The target is the circadian clock protein KaiB from Hymenobacter: MAEAATPLEEDLSFVPEYDLQLYIAGSSPTSMRALDNLRAICAQYLSGRHQLAVVDLHQHPERASEDEVLGVPMLLKKRPGLVRRLVGDLSNRDRVLKALGLL

Our starting nanobody, numbered sequentially rather than by an antibody scheme, is: EVQLVESGGGLVQAGGSLRLFCAASGFTSSNYQTAWLRQAPGKRREWVALILESGNALYADSVKDRFTISRDNAKNTVSLQMNSLKPEDTAIYFCARQLPDGTFLWGQGTQVTVSS

Predicted structure:
């Protein structure tokens, strides 16, 4: 009997170690600062190790329910480890690094 | 010390209205945004609404056009006006915000029961 073909293991080489989302509300100065700050941290510490999705809640309000968005802008670290949320413009670099498990 | 306390819950007939309040005591540092969430027995907690620093609001599709979140900065309160209530709105309602140290400040919740 031929076994049913098992789906190939999803390409884990396409699953970055860090799965990050940033929730924003339009192009407010606070949202833009958060994006700039997060991109700088990702470039310095997580190059090649992360994916970052930016979700604008003015365009996708349904996404707020999906991830319990408690404020904007909000960094959500889905992986690795425990889920972490950090609200604000992410200007305190040490706090962001601690939330990411890099301090 | 900072606390959030919800009030205004109660029993109401379907089609009726309630106004919930979220009062903050003590001063908190940096985030004036406030979210409302709710949890019905045996269900996962559901996000309901968020008021931004600007005063603009975001709502879950299930409550859009029926619920209105607003803020009174002088009283350091946020309210949730709930109109056209349905039995599926029955839940414990919580307000929440994140503190700068990464912790979340939650109230203990206020029960809303909508009878058919």
């Amino acid at each position: 009997m031929a076994e049913a073909a098992t789906p190939l293991e999803e390409d884990l080489s396409f699953v970055p170690e860090y799965d990050l989302q940033l929730y924003i509300a339009g192009s407010s100065p606070t949202s833009m600062r958060a994006l700039d700050n997060l991109r700088a941290i990702c470039a310095q510490y997580l190059s090649g190790r992360h994916q970052l999705a930016v979700v604008d809640l003015h365009q996708h309000p349904e996404r707020a329910s999906e991830d319990e968005v408690l404020g904007v802008p909000m960094l959500l670290k889905k992986r690795p480890g425990l889920v972490r949320r950090l609200v604000g413009d992410l200007s305190n670099r040490d706090r962001v690094l601690k939330a990411l498990g890099l301090l | 010390e900072v606390q959030l306390v919800e009030s205004g819950g109660g029993l109401v007939q379907a089609g009726g209205s309630l106004r919930l309040f979220c009062a903050a005591s003590g001063f908190t540092s940096s985030n004036y945004q406030t979210a409302w969430l709710r949890q019905a027995p045996g269900k996962r907690r559901e996000w309901v609404a968020l008021i931004l620093e600007s005063g603009n609001a975001l709502y879950a599709d299930s409550v859009k056009d029926r619920f209105t979140i607003s803020r009174d900065n002088a009283k350091n309160t946020v309210s949730l006006q709930m109109n056209s209530l349905k039995p599926e709105d029955t839940a414990i309602y919580f307000c929440a915000r994140q503190l700068p140290d990464g912790t979340f400040l939650w109230g203990q919740g206020t029960q809303v029961t909508v009878s058919s």

Every structure and binding outcome here is computed, and none is measured.

## Step 1: Positions 31, 33 and 59

We begin by changing the binder's asparagine 31 to leucine and glutamine 33 to tyrosine in CDR1, and tyrosine 59 to methionine in CDR2. Together they are predicted to diminish binding greatly. Originally, Gln33 lies against target Gly71 and Val72 and hydrogen bonds to the Val72 backbone, while binder Tyr59 grazes target Pro61 and binder Asn31 has no lasting contact. The variant cannot be placed reliably. Losing Gln33 is a plausible cause, though the edits are not separated. The starting design remains our template, the best so far, on which we build.

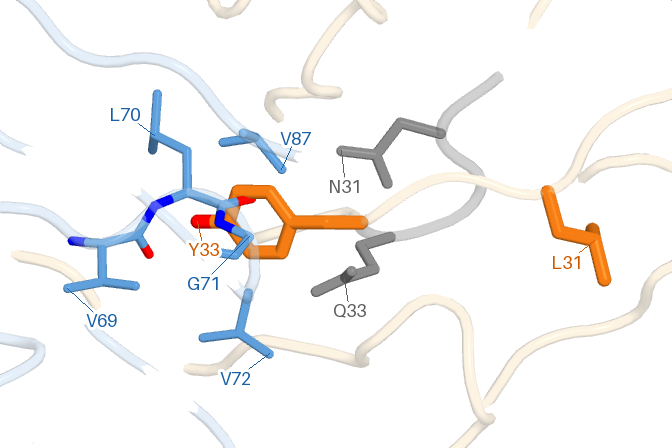
Glutamine 33 to tyrosine and asparagine 31 to leucine are overlaid on the template's pose, with old side chains gray, new ones orange and target residues, including Gly71 and Val72, blue. Here and below, any dashes link polar atoms that lie close in one sampled model; the text goes by what most predictions agree on, which may be fewer bonds.

## Step 2: Positions 33, 52 and 104

Next come glutamine 33 to valine, leucine 52 to isoleucine in CDR2, and phenylalanine 104 to glutamate in CDR3. This set is also predicted to diminish binding sharply, and no convincing complex emerges. In the template, Leu52 touches target Val72, and Phe104 rests on target Leu70 and Arg85. Valine cannot make glutamine's side-chain hydrogen bond, and glutamate would bring charge to a greasy contact, so either could be responsible.

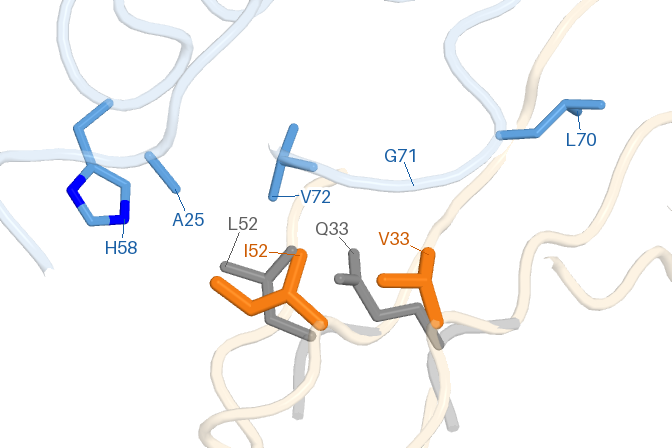
Glutamine 33 to valine and leucine 52 to isoleucine appear on the template's pose near target Gly71 and Val72.

## Step 3: Position 104

Changing phenylalanine 104 to tryptophan alone is predicted to diminish binding severely. The side chain stays aromatic, yet the binder loses its defined placement. Perhaps the space beside target Leu70 and Arg85 accommodates one ring but not two fused rings.

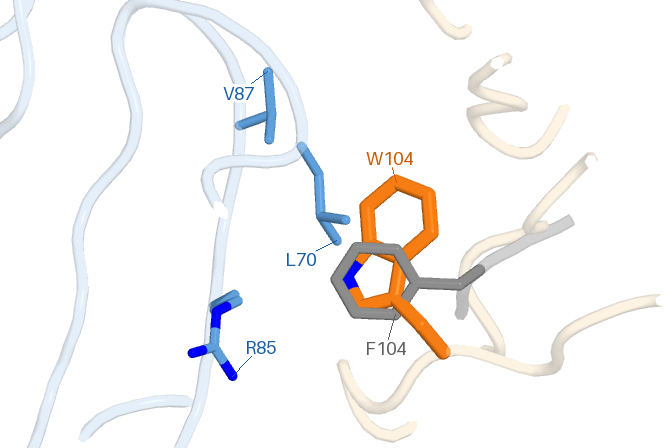
Phenylalanine 104 to tryptophan is shown with target Leu70, Arg85 and Val87.

## Step 4: Position 33

Now we take glutamine 33 to isoleucine, which by itself is predicted to diminish binding greatly. No trustworthy pose remains. Isoleucine branches near the backbone and has no amide to offer the backbone of target Val72, suggesting that this position needs glutamine's reach and hydrogen bonding.

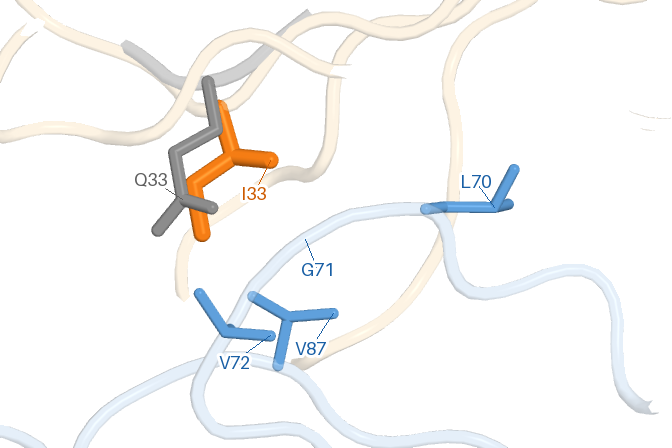
Glutamine 33 to isoleucine is laid onto the template's pose beside target Gly71 and Val72.

## Step 5: Positions 52, 59 and 104

Here we combine leucine 52 to tryptophan, tyrosine 59 to threonine and phenylalanine 104 to histidine. The combination is predicted to diminish binding, and the nanobody sits differently. Its Trp52 meets target Val15 and Glu17 instead of Val72, its His104 meets target Leu12 instead of Leu70 and Arg85, and its Thr59 has no consistent partner. These new contacts apparently fail to compensate for the old ones.

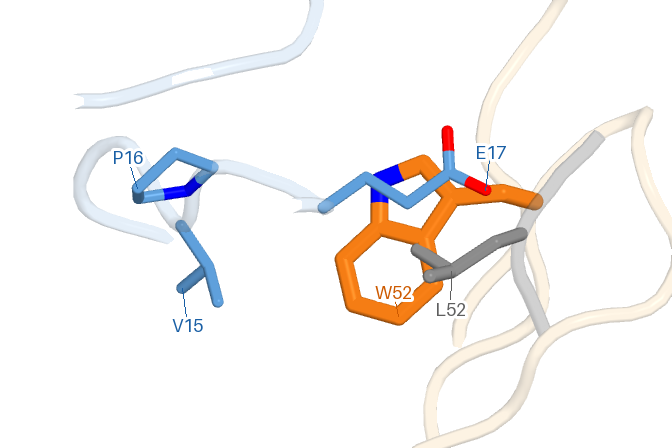
Leucine 52 to tryptophan appears near target Val15, Pro16 and Glu17, with the old binder overlaid on the new pose.

## Step 6: Position 52

A single edit, leucine 52 to phenylalanine, is predicted to diminish binding drastically. Leucine's contact with target Val72 gives way to an uncertain placement. Both side chains are hydrophobic, so the likely difficulty is the size and rigidity of the ring.

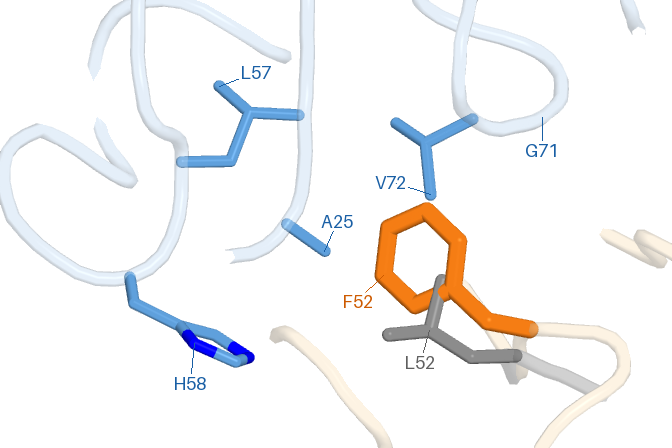
Leucine 52 to phenylalanine is set on the template's pose near target Ala25, Leu57 and Val72.

## Step 7: Positions 31, 35 and 59

We change asparagine 31 to proline, alanine 35 to tyrosine, also in CDR1, and tyrosine 59 to aspartate. These edits are predicted to diminish binding greatly, leaving no dependable complex. Of the original three residues, only Ala35 has a firm contact, with target Leu70. Tyrosine could crowd that spot, although proline's constraint on the loop or aspartate's charge may also matter.

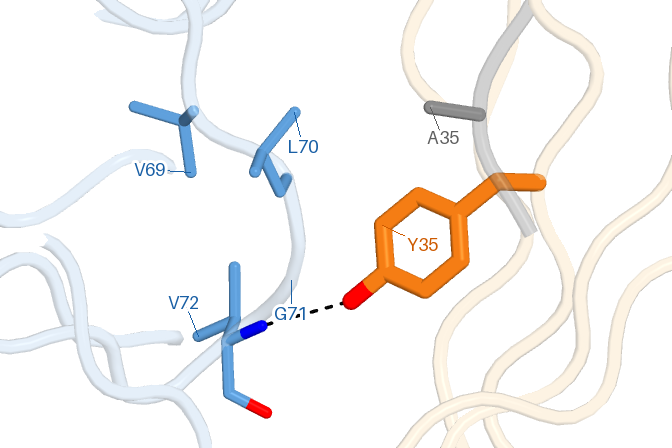
Alanine 35 to tyrosine is shown beside target Val69 through Val72.

## Step 8: Position 35

On its own, alanine 35 to tryptophan is predicted to diminish binding sharply. Again there is no reliable pose to inspect. Alanine's methyl group probably leaves room for target Leu70, room that a large aromatic side chain would take away.

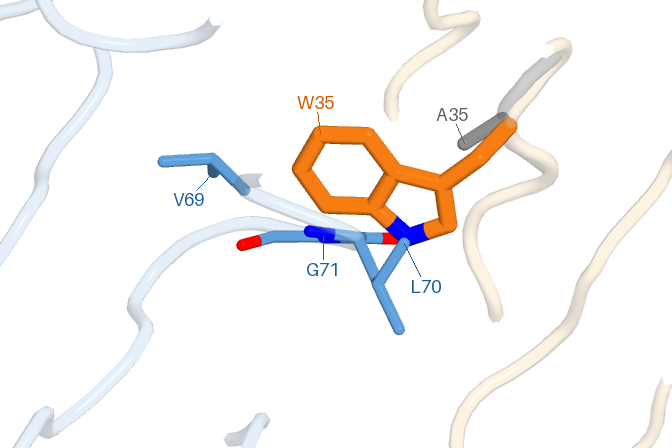
Alanine 35 to tryptophan is overlaid on the template's pose by target Val69, Leu70 and Gly71.

## Step 9: Positions 96, 100 and 102

Within CDR3, we change alanine 96 to leucine, proline 100 to serine and glycine 102 to glutamine. The trio is predicted to diminish binding by a wide margin.

Binder Leu96 presses on target Leu70, which alanine only brushes, and binder Gln102 reaches target Leu86. Position 100 loses its backbone hydrogen bond to target Arg95, while binder Asp101 gains a salt bridge to that arginine and a backbone hydrogen bond to target Val87. However, binder Ala35 leaves target Leu70, and target Glu68 loses both its contact with binder Leu37 and its salt bridge with binder Arg45. The loop's gains seem to come at a greater cost elsewhere.

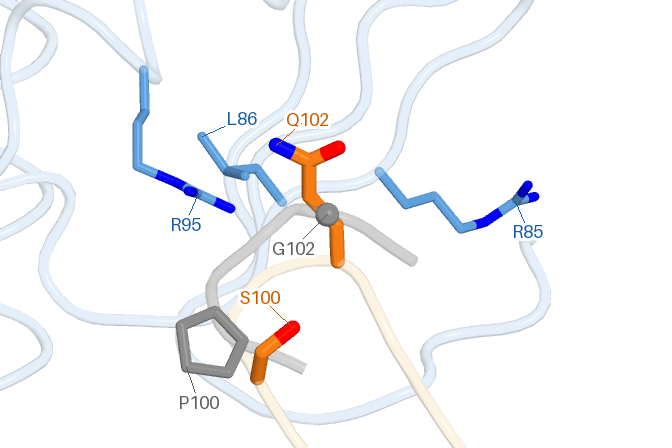
Glycine 102 to glutamine and proline 100 to serine appear with target Arg85, Leu86 and Arg95.

## Step 10: Position 52

Still working from the starting design, we try leucine 52 to tryptophan alone. It is predicted to diminish binding. Trp52 abandons target Val72 for Val15, Pro16 and Glu17, hydrogen bonding to the Val15 backbone. This edit therefore suffices to change the modelled pose, possibly because tryptophan fits poorly at the original site.

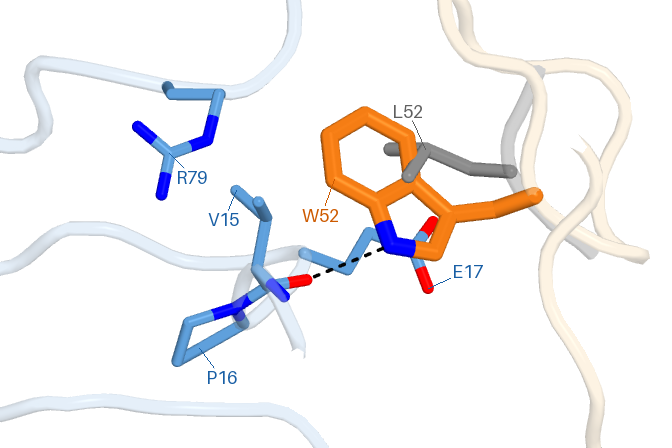
Leucine 52 to tryptophan is shown near target Val15, Pro16 and Glu17, with the old binder laid onto the new pose.

## Step 11: Positions 31, 58 and 102

We now make asparagine 31 to aspartate, leucine 58 to phenylalanine in CDR2, and glycine 102 to aspartate. Together these are predicted to boost binding, and all three enter the template.

Neither aspartate makes a steady contact, while Phe58 keeps leucine's contact with target Leu57. Its broader ring may cover that surface better, but we cannot credit it separately. Elsewhere, binder Leu37 loses target Glu68, and binder Arg45 approaches the similarly charged target Arg85, so the contacts do not clearly explain the gain.

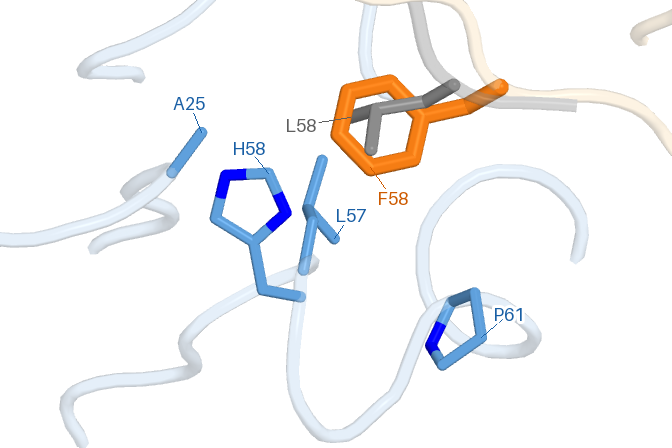
Leucine 58 to phenylalanine is shown with target Leu57, His58 and Pro61.

## Step 12: Position 52

On this new template, leucine 52 to isoleucine is predicted to boost binding, and we carry it forward. Ile52 still touches target Val72, but its neighbours adjust. Binder Leu50 gains target Val69 and Leu70, and binder Asn56 hydrogen bonds to target His58, although binder Leu37 loses target Leu70. Moving the branch point without adding bulk may let CDR2 settle more closely. This also suggests that the other edits drove the loss in step 2, though the template differs.

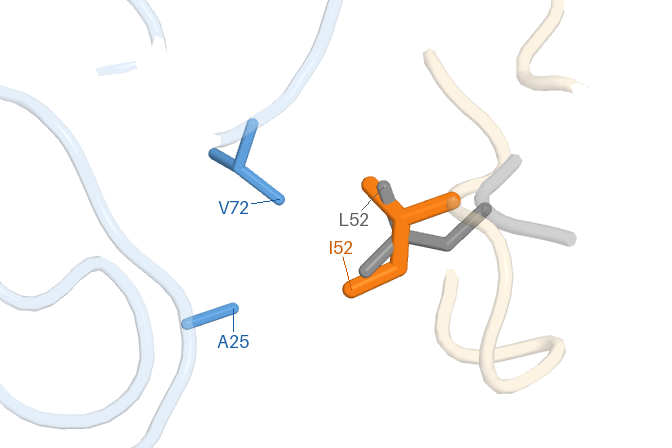
Leucine 52 to isoleucine appears beside target Ala25 and Val72.

## Step 13: Position 101

In CDR3, aspartate 101 to glutamate is predicted to leave binding about the same. The charge is preserved, but a backbone hydrogen bond with target Arg95 becomes a glancing contact, and binder Gln33 loses its packing against target Val72. These losses appear tolerable, and the template keeps aspartate.

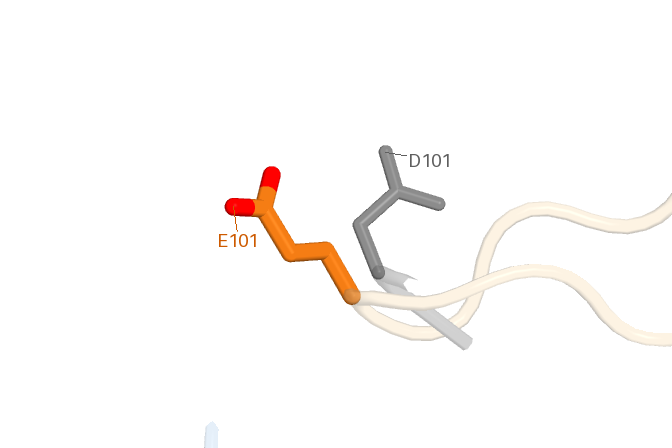
Aspartate 101 to glutamate is shown with no target residue near enough to draw.

## Step 14: Positions 56, 98 and 101

We combine asparagine 56 to isoleucine in CDR2 with glutamine 98 to arginine and aspartate 101 to glutamate in CDR3. This is predicted to diminish binding. Ile56 still touches target His58 but cannot hydrogen bond to it, binder Arg98 stays against target Val87, and binder Glu101 loses target Arg95. Although binder Leu37 regains target Leu70, binder Leu50 loses its recent gains and Ile52 leaves target Val72. Since glutamate alone changes little, suspicion falls on the other two edits.

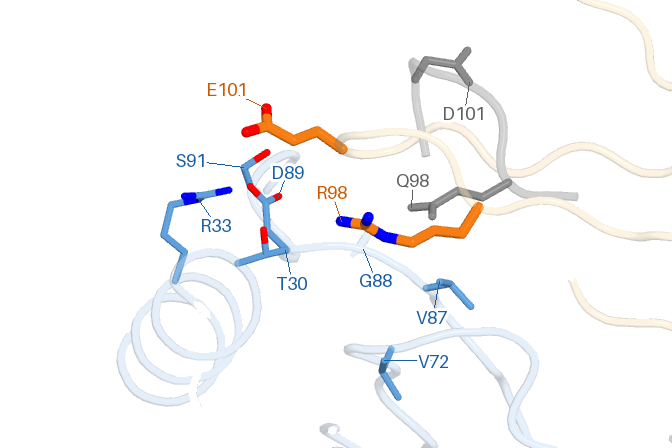
Glutamine 98 to arginine and aspartate 101 to glutamate appear with target Val87, Gly88 and Asp89.

## Step 15: Position 52

Taking isoleucine 52 to tyrosine is predicted to diminish binding severely. The template's fit against target Val72 gives way to no credible pose. With phenylalanine and tryptophan also faring poorly, we can infer that this spot suits a compact aliphatic group better than a ring.

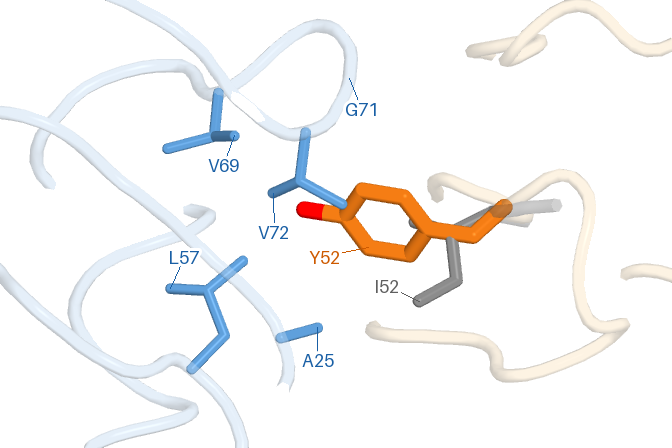
Isoleucine 52 to tyrosine is overlaid on the template's pose near target Ala25, Leu57 and Val72.

## Step 16: Positions 33, 52 and 102

Glutamine 33 to lysine, isoleucine 52 to aspartate and aspartate 102 to glutamine are jointly predicted to diminish binding greatly. The complex is too uncertain to read. Removing the charge at 102 might ease repulsion from target Asp89, but the other edits put charges where neutral side chains meet target Gly71 and Val72, which probably costs more.

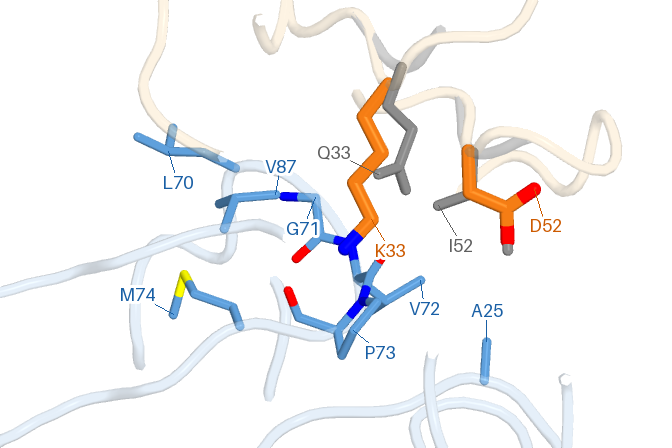
Glutamine 33 to lysine and isoleucine 52 to aspartate are set on the template's pose around target Gly71 and Val72.

## Step 17: Position 100

With proline 100 to serine alone, binding is predicted to stay essentially unchanged. In this template proline has no stable contact, and serine only skims target Arg95. Binder Phe58, Asp101 and Asp102 gain contacts with target His58, Val87 and Leu86, respectively, while binder Gln33 loses packing against target Val72. The added contacts bring no clear benefit, so proline stays.

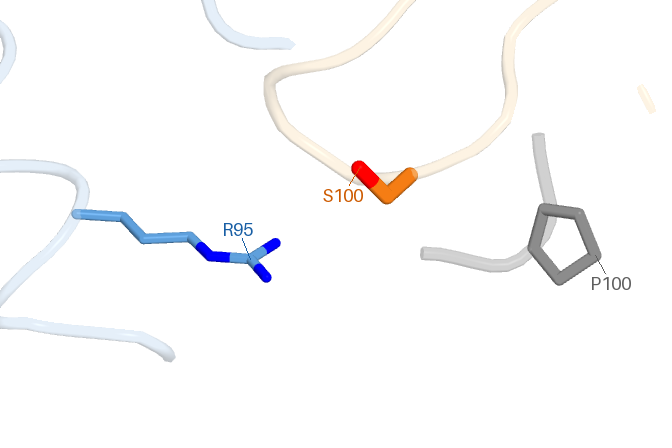
Proline 100 to serine appears near target Arg95, with the old binder overlaid on the new pose.

## What the predictions favor

The best design overall comes from step 12: EVQLVESGGGLVQAGGSLRLFCAASGFTSSDYQTAWLRQAPGKRREWVALIIESGNAFYADSVKDRFTISRDNAKNTVSLQMNSLKPEDTAIYFCARQLPDDTFLWGQGTQVTVSS

It carries asparagine 31 to aspartate, leucine 52 to isoleucine, leucine 58 to phenylalanine and glycine 102 to aspartate. Together they are predicted to boost binding greatly over the start, with a confidently modelled interface.

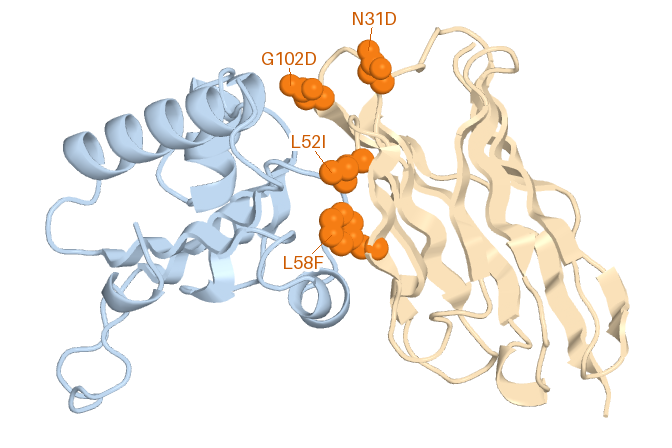
The final complex shows the target in pale blue and the binder in pale orange, with changed side chains as orange spheres.

The predictions favor a binder fitted closely around the target loop from Glu68 to Val72. On the binder, that means glutamine at 33 for a hydrogen bond to the target backbone, small alanine at 35 and phenylalanine at 104 against target Leu70, and a compact hydrophobic side chain at 52, preferably isoleucine. Binder Arg45, Trp47 and Leu50, never edited here, supply a salt bridge, another hydrogen bond and packing along the same loop.

Alongside it, the favored design puts polar Asn56 against target His58 and aromatic Phe58 against target Leu57, Pro61 and Ala64, while binder Gln98 rests on target Val87. Binder positions 100 and 101 tolerate the modest edits tried. The predictions discourage replacing Gln33, placing rings at 35 or 52, enlarging Phe104 and, less certainly, introducing charge at these close contacts.